# Mutating a minibinder against a cupredoxin domain

The target is a cupredoxin domain-containing protein from Hyphomicrobiales.

Target sequence: MNRNRERTVTHPLPRYAGVLSLALAAALAFGGAASAEDLTTYSLTLKNHRFTPAEIHVPTGKAFLVSVKNLDDTADEFDMHAPAIEKVIAPGGEGTVRIRPLGPGRFPFTGEYHADTAQGVIVSE

Starting binder: SMATYRRLKEELREIAQALFDLAKANGIEIPASERAYAAFLRWFDRQNEELQALRRRLRREEAAQ

Co-folded model of the target and the binder:
């Protein structure tokens, strides 16, 4: 009983849908969509619960985008601890995250639901 | 709260998985139905953006305490 109500549709979550819609309207009112036009995009593929490439190199001090194409039939998540980033990526879908300018160093990321294999690192230099 | 954020994130993951599984069970190849699945992915991405905005606000509120 609870399983069907919780997993089937967003109907049981009208508060959830309303909150997301209102927040979307606020974001549009701020007009903040233009920030991506100068950012380099680094592409990753998630397949067989592994990221390819597992290591990317980015310049220090510049914001950038990471785009993850999920070729698996299960949802996963691009997850970084520092900076704190979490984005769910639908099965067969693609997700993009914006990463703030980093200082020099190594910044690990994982696919949270398959963290034993879906691992990688961003090297900022 | 962060608990609310994490619950909503898990619900979003479950919705995406359920839609994919339903399509597969009915013999629909993803992304072979690109128009329909593209519309879902666009909606899904908007929900993710709102979740990230919520997370950033909650972290700012913690830092301001």
């Amino acid at each position: 009983m609870n399983r069907n109500r919780e997993r089937t549709v967003t109907h049981p979550l009208p508060r959830y849908a309303g909150v997301l819609s209102l927040a979307l309207a606020a974001a549009l009112a701020f007009g903040g969509a233009a920030s991506a036009e100068d950012l380099t995009t680094y592409s990753l593929t998630l397949k067989n619960h592994r990221f390819t490439p597992a290591e990317i190199h980015v310049p220090t001090g510049k914001a950038f985008l990471v785009s993850v194409k999920n070729l698996d039939d299960t949802a996963d998540e691009f997850d970084m601890h520092a900076p704190a980033i979490e984005k769910v990526i639908a099965p067969g879908g693609e997700g993009t995250v914006r990463i703030r300018p980093l200082g020099p160093g190594r910044f690990p990321f994982t696919g949270e639901y398959h963290a034993d294999t879906a691992q990688g690192v961003i090297v900022s230099e | 709260s962060m608990a609310t954020y994490r619950r909503l994130k898990e619900e979003l993951r479950e919705i995406a998985q359920a839609l994919f599984d339903l399509a597969k069970a009915n013999g629909i190849e993803i992304p072979a139905s690109e128009r329909a699945y593209a519309a879902f992915l666009r909606w899904f991405d908007r929900q993710n953006e709102e979740l990230q905005a919520l997370r950033r606000r909650l972290r700012r509120e913690e830092a301001a305490q």

Every structure and binding effect described here is predicted by computation, not measured.

## Mutant 1

Under Asp45→Met, the predicted affinity falls far below that of the starting design, which remains the current lead. Asp45, on binder helix 2, forms a salt bridge with target Lys87. Methionine is uncharged, and the mutant has no reliable docked position, which suggests that an acidic partner for Lys87 matters.

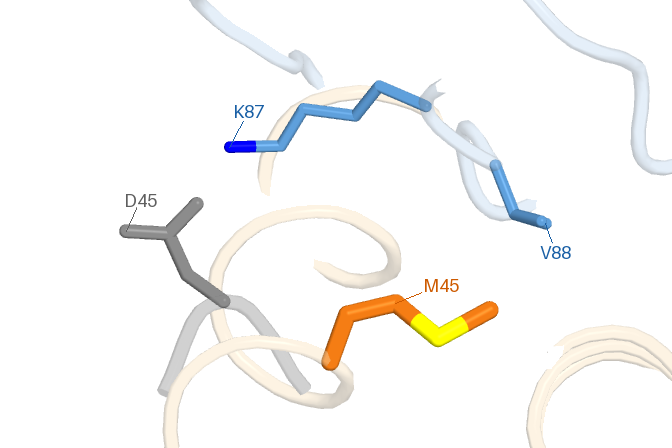
Asp45→Met near target Lys87 and Val88, with the old side chain gray, the new one orange and target residues blue. These views use one predicted model apiece and draw its polar contacts as dashes; some don't hold up in repeat predictions, and the text doesn't count them.

## Mutant 2

Carrying Leu19→Val/Asn48→Glu, the binder forms a stronger predicted interaction than the current lead and takes its place. Position 19, on helix 1, has no lasting target contact with either side chain. On helix 2, Asn48 rests against target Lys87 and hydrogen-bonds to the Val88 backbone. Glu48 keeps both contacts and adds a salt bridge to Lys87. That charge pair is the likelier source of the gain, though neither mutation is tested alone.

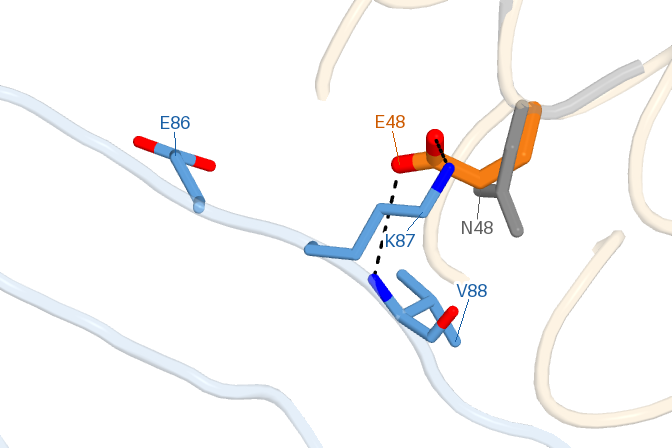
Asn48→Glu beside target Glu86, Lys87 and Val88.

## Mutant 3

The Glu10→Trp/Phe44→Leu/Glu49→Arg mutant is predicted to bind less avidly than the current lead. Trp10 gives up the hydrogen bond from Glu10 to target Tyr113. Phe44 lies across target Val88, Ile89 and Ala90, whereas the smaller leucine reaches only Ala90. Position 49 stays clear of the target. The binder shifts, and although its Asp45 regains target Lys87, its Lys9 loses the salt bridges to Glu77 and Glu86. Any of these losses could contribute.

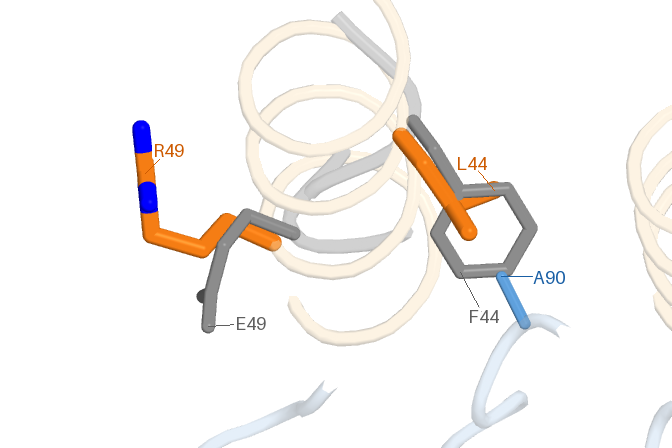
Phe44→Leu and Glu49→Arg, with target Ala90.

## Mutant 4

Under Gln17→Asn/Phe20→Arg/Arg55→Ala, the computed affinity drops sharply, and no dependable complex emerges. In the current lead, Gln17 hydrogen-bonds to the backbone of target Asp73 and Ala75 and leans on Thr74, while Phe20 covers Asp73 and Pro91. Binder Arg55 bonds to the target's Ala84 backbone and pairs with Glu86. Shortening the amide, replacing the ring and removing the charge could each be costly, but their effects cannot be separated.

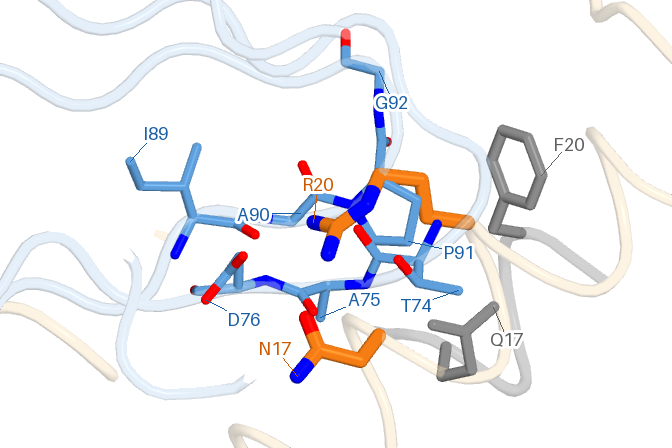
Gln17→Asn and Phe20→Arg near target Thr74, Ala75, Ala90 and Pro91.

## Mutant 5

With Arg13→Phe/Glu48→Lys, the modelled interaction is far weaker than that of the current lead. Arg13, on helix 1, lies against target Ala75, Val88 and Tyr113, where a rigid ring may fit poorly. Lys48 would put a positive charge beside target Lys87 in place of a salt bridge. The mutant has no trustworthy placement, so both explanations are inferences.

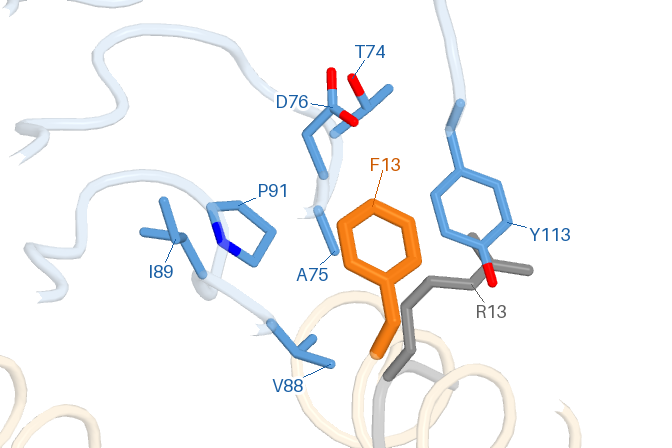
Arg13→Phe among target Ala75, Val88 and Tyr113.

## Mutant 6

The Phe20→Tyr mutant is expected to bind less avidly than the current lead. Tyrosine sits against target Asp73 and Pro91 just as phenylalanine does. Its hydroxyl finds no new bonding partner, but the contacts offer no clear reason for the decline.

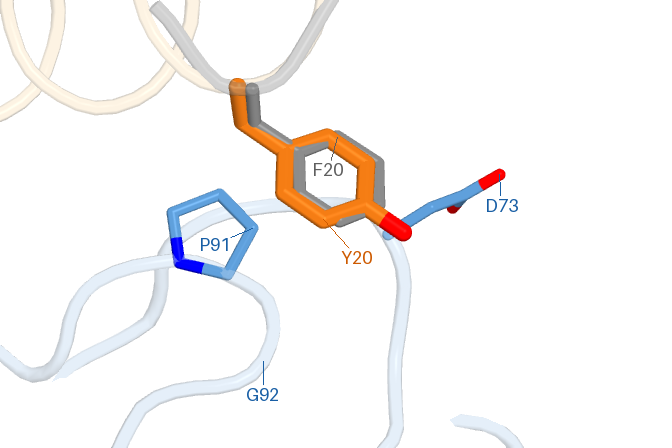
Phe20→Tyr beside target Asp73, Pro91 and Gly92.

## Mutant 7

Under Glu48→Asp, the predicted affinity moves steeply downward, and the binder no longer docks convincingly. Aspartate keeps the charge but is one methylene shorter, so it may be unable to engage target Lys87 and the Val88 backbone together. Length alone is not the explanation, since the similarly short Asn48 docks in the starting design. A carboxylate here seems to need the reach of glutamate.

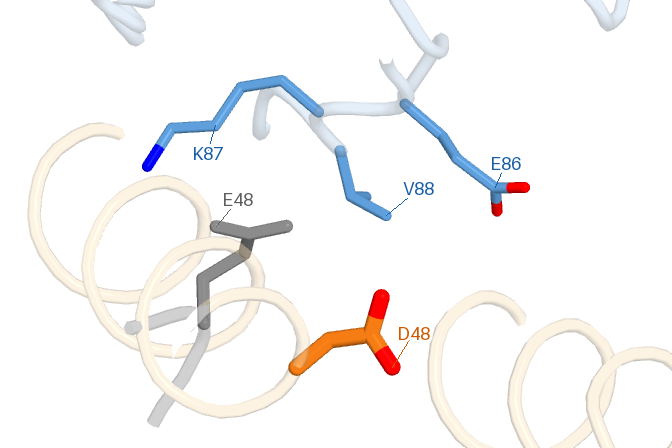
Glu48→Asp beside target Glu86, Lys87 and Val88.

## Mutant 8

Carrying Gln17→His/Asp45→Ile/Glu48→Lys, the binder makes a much weaker predicted interaction than the current lead, with no reliable placement. Histidine may not reproduce the bonds from Gln17 to the target's Asp73 and Ala75 backbone. Asp45 only grazes target Glu94 in the current lead, so it has little direct contact to lose. Lys48 again confronts target Lys87 with a like charge, making it a suspect shared with mutant 5.

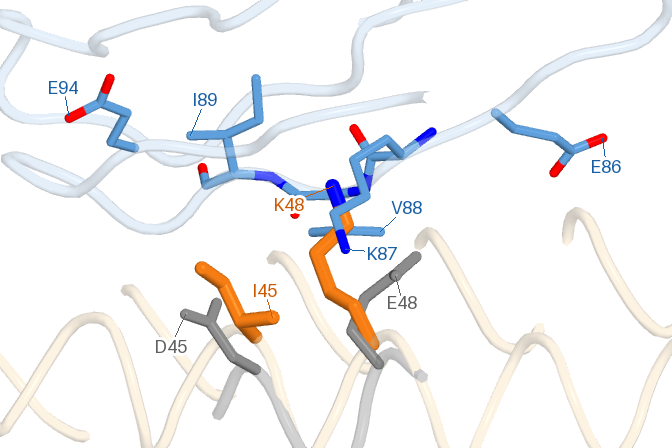
Glu48→Lys and Asp45→Ile near target Lys87, Val88 and Glu94.

## Mutant 9

The Arg6→Glu/Phe20→Tyr/Asp45→Arg mutant is predicted to bind less tightly than the current lead. Arg6, on helix 1, only brushes target Glu86, and Glu6 brings a like charge close to it. Tyr20 keeps the ring contacts with target Asp73 and Pro91, while Arg45, like Asp45, scarcely reaches Glu94. Binder Lys24 also loses its salt bridge to Asp73. Charge effects may contribute, though Tyr20 is already unfavorable by itself.

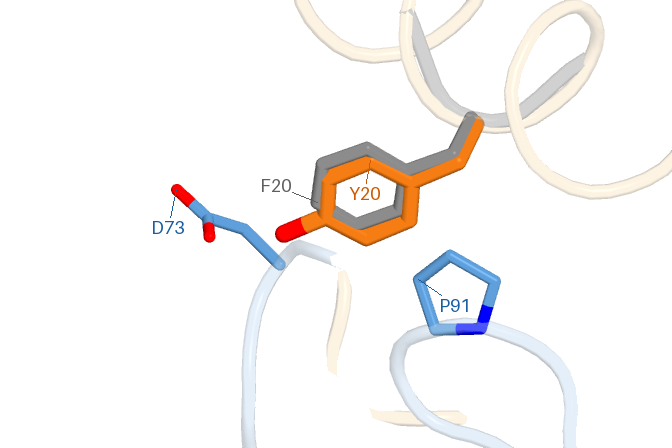
Phe20→Tyr against target Asp73 and Pro91.

## Mutant 10

Under Arg13→Val/Phe20→Tyr/Ala32→Pro, the computed affinity hardly moves, and the current lead stays. Val13 keeps target Ala75 and Tyr113 but not Val88, which binder Glu48 now packs against. Tyr20 retains Asp73 and Pro91, and Pro32 loses a faint contact with target Gly92.

Elsewhere, binder Gln52 trades a backbone bond to target Glu86 for packing, Glu10 loses its bond to Tyr113, and Lys9 stops packing against Glu77. Since Tyr20 alone is unfavorable, the other mutations apparently offset it.

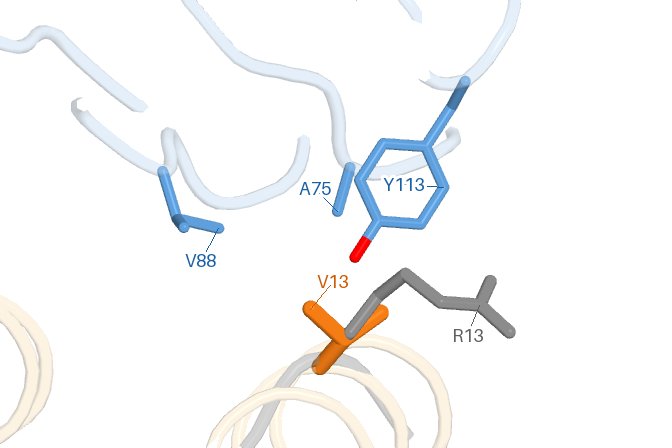
Arg13→Val among target Ala75, Val88 and Tyr113.

## Mutant 11

With Arg13→Gln, the predicted interaction is weaker than that of the current lead, and the docking is uncertain. Arginine lies against target Ala75, Val88 and Tyr113 without forming a salt bridge. Because valine can occupy this position, the lost charge is unlikely to be the whole explanation. Glutamine may instead place its polar amide where the target prefers hydrocarbon.

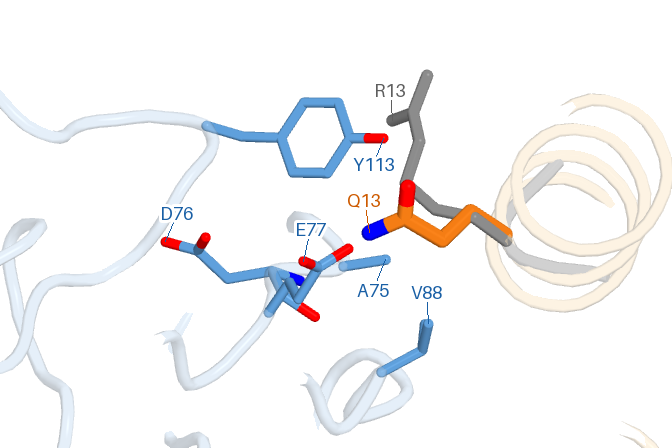
Arg13→Gln near target Ala75, Glu77, Val88 and Tyr113.

## Mutant 12

The Arg6→Glu/Arg13→Val/Phe20→Tyr mutant is predicted to bind more avidly than the current lead, and all three mutations carry forward. Glu6 gives up arginine's marginal contact with target Glu86. Val13 sits against target Ala75 and Tyr113, leaving Val88 to binder Glu48, and Tyr20 covers Asp73 and Pro91. Binder Gln52 gains packing with Glu86, while Lys9 stops packing against Glu77, Glu10 loses Tyr113 and Ala16 loses Ala90.

Mutant 9 shares Glu6 and Tyr20 but has Arg13 and Arg45, so Val13 may be helping here. No comparison isolates it, and the contacts do not clearly explain the gain.

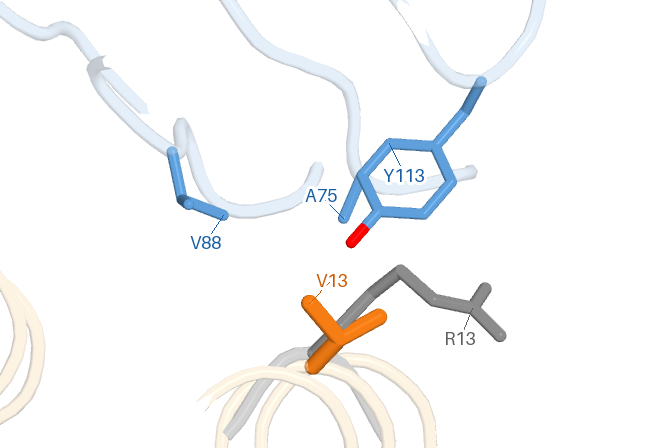
Arg13→Val with target Ala75, Val88 and Tyr113.

## Mutant 13

Under Leu12→Ala/Glu48→Ser/Arg59→His, the modelled affinity falls a long way, and no credible complex remains. Leu12 has no regular target contact, though it may support the binder's fold, and Arg59 only skims target Ala84. The clearest interface loss is Glu48, since serine has neither its charge for target Lys87 nor its length for packing against Lys87 and Val88. The other mutations may share the blame.

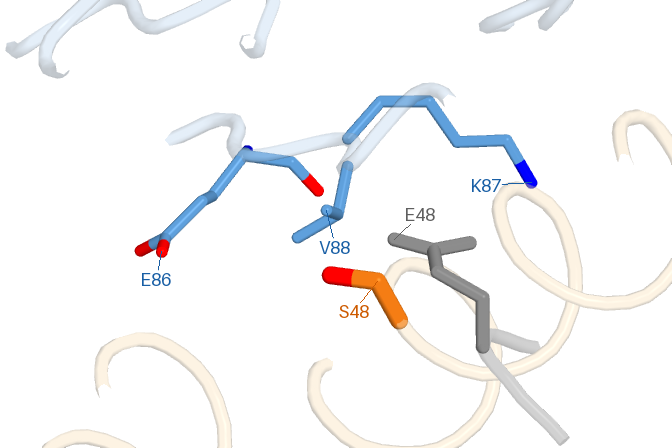
Glu48→Ser beside target Glu86, Lys87 and Val88.

## Mutant 14

Carrying Lys9→Glu, the binder forms a far weaker predicted interaction than the current lead. Lys9 extends from helix 1 to make salt bridges with target Glu77, Glu86 and Glu112. Glu9 still touches target Val88 and gains a hydrogen bond to Tyr113, but it places a negative charge near Glu77 and Glu86, and the binder shifts. The new bond apparently cannot make up for turning attraction into repulsion.

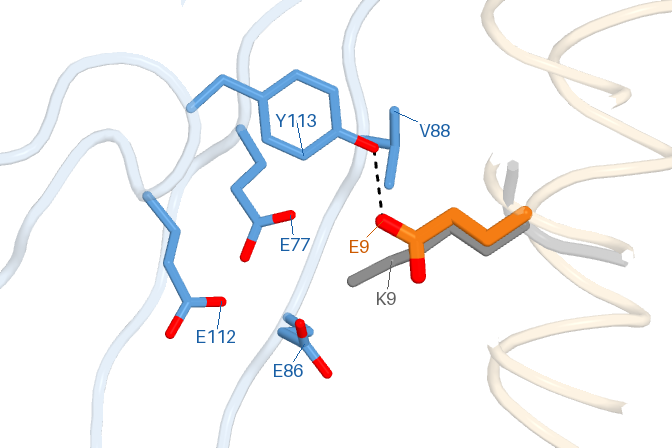
Lys9→Glu among target Glu77, Glu86, Val88, Glu112 and Tyr113.

## Mutant 15

The Glu48→Arg/Arg55→Glu mutant is expected to bind much less avidly than the current lead. Arg48 preserves the packing with target Lys87 and Val88 and bonds to the backbone of Val88 and Glu94, but its charge now matches that of Lys87. Glu55 likewise sets an acid beside target Glu86, where Arg55 packs. Binder Val13, Gln17 and Gln52 gain contacts, while Lys9 loses target Glu112 and Gln52 stops packing against Glu86. The charge mismatches probably outweigh the added contacts.

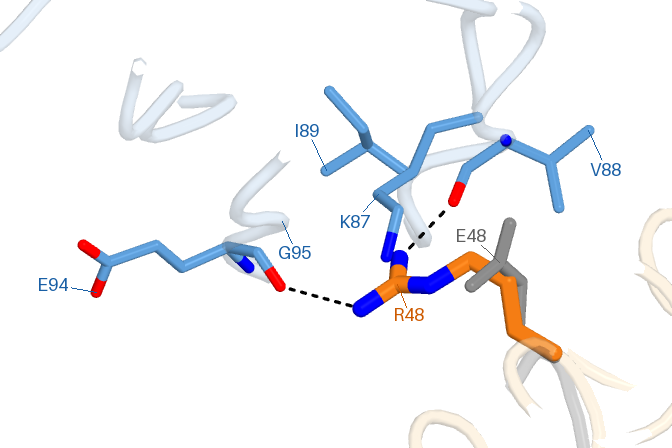
Glu48→Arg near target Lys87, Val88 and Glu94.

## Mutant 16

Under Ile30→Asn, the predicted affinity moves strongly upward, and this mutant becomes the current lead. Position 30 lies in the loop between the binder's helices, and neither side chain makes a persistent target contact. The binder does shift on the target. Asparagine often suits turns and might change how the helices are presented, but direct contacts do not explain the gain.

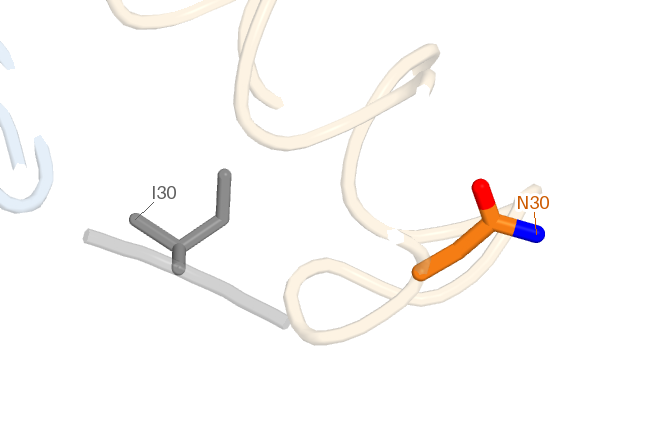
Ile30→Asn, with no target residue close enough to be drawn.

## Mutant 17

With Tyr37→Phe, the computed interaction about matches that of the current lead, which keeps its tyrosine. The hydroxyl of Tyr37, on helix 2, hydrogen-bonds to the backbone of target Pro91. Phenylalanine lacks that group and only brushes Pro91 and Gly92. The bond seems to add little, perhaps because water can satisfy the same backbone group.

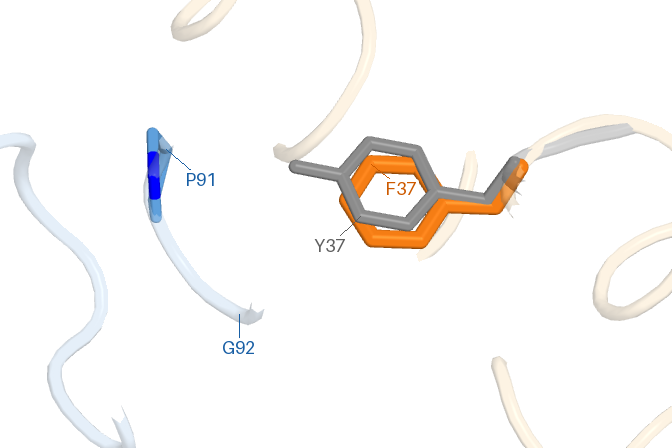
Tyr37→Phe beside target Pro91 and Gly92.

## Mutant 18

The Lys24→Pro/Glu48→Gln mutant is predicted to bind less avidly than the current lead. Pro24 loses the salt bridge to target Asp73 and may disturb helix 1. Gln48 keeps the packing with target Lys87 and Val88 and the backbone bond to Val88, but not the salt bridge. The binder shifts, with Val13 reaching Val88 and Gln52 bonding to the Glu86 backbone. Either lost charge pair could account for the decline.

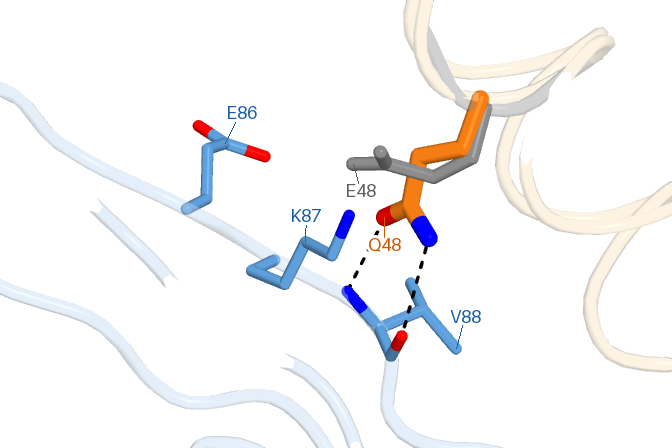
Glu48→Gln beside target Glu86, Lys87 and Val88.

## Mutant 19

Under Lys9→Asn/Tyr20→Val/Tyr37→Trp, the predicted affinity drops heavily, and the binder has no dependable placement. Asn9 cannot form the salt bridges that lysine makes with target Glu77 and Glu86. Val20 offers less surface to Asp73 and Pro91, and Trp37 replaces the hydroxyl that bonds to Pro91 with a bulkier ring. Mutant 14 makes position 9 a likely contributor, though the effects are entangled.

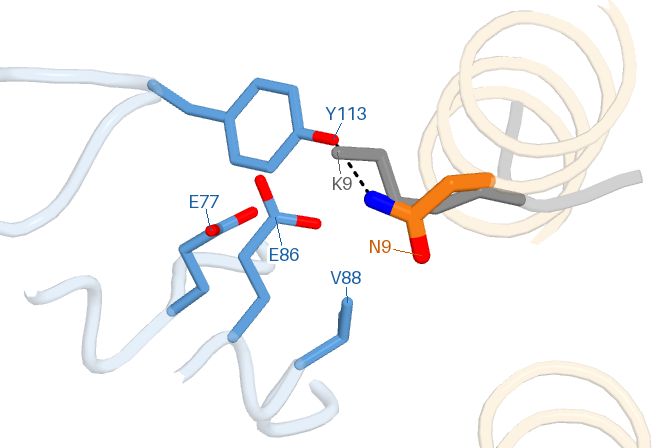
Lys9→Asn near target Glu77, Glu86, Val88 and Tyr113.

## The final design

The best design overall is mutant 16, which carries Arg6→Glu/Arg13→Val/Leu19→Val/Phe20→Tyr/Ile30→Asn/Asn48→Glu. It is predicted to bind far better than the starting design, and its interface is modelled with confidence.

Final binder: SMATYERLKEELVEIAQAVYDLAKANGIENPASERAYAAFLRWFDRQEEELQALRRRLRREEAAQ

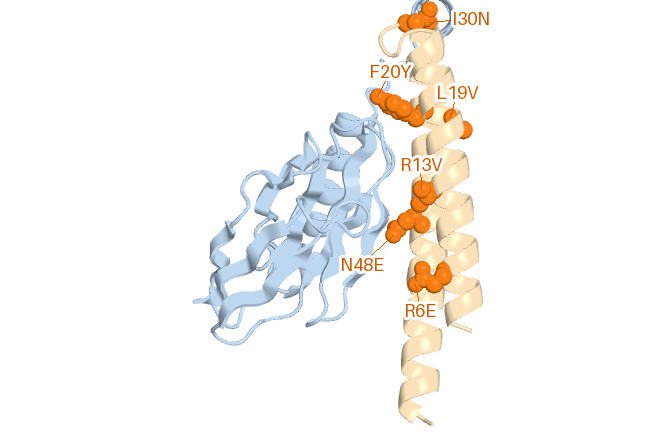
The whole final complex, with the target pale blue, the binder pale orange and side chains that differ from the start as orange spheres.

## What this target wants from a binder

The predictions favor complementary charges along the target strand from Glu86 to Val88. Binder position 9 suits lysine, which pairs with target Glu77 and Glu86. Position 48 suits glutamate, which pairs with target Lys87 while bonding to the Val88 backbone. Binder Tyr5, Gln52 and Arg55 also gather around Glu86, and Lys24 pairs with Asp73 in a nearby target loop.

Around these charges, the favored design has a large hydrophobic ring, Phe44, over target Val88 and Ala90, with Leu41 against Gly93 and a compact Val13 against Tyr113. Binder Gln17 bonds to the Asp73 backbone, and an aromatic residue at position 20 covers Asp73 and Pro91. Support for these choices comes mostly from contacts and combined mutations, and Tyr20 helps, if at all, only alongside other changes. The hydroxyl of Tyr37 appears dispensable, whereas asparagine at loop position 30 is strongly favored despite lying off the interface.

The predictions argue against an acid at binder position 9, aspartate at 48 and glutamine at 13, and against removing Asp45 when it is the only acidic partner of target Lys87. With less certainty, they also disfavor a basic or very small residue at 48 and an acid at 55.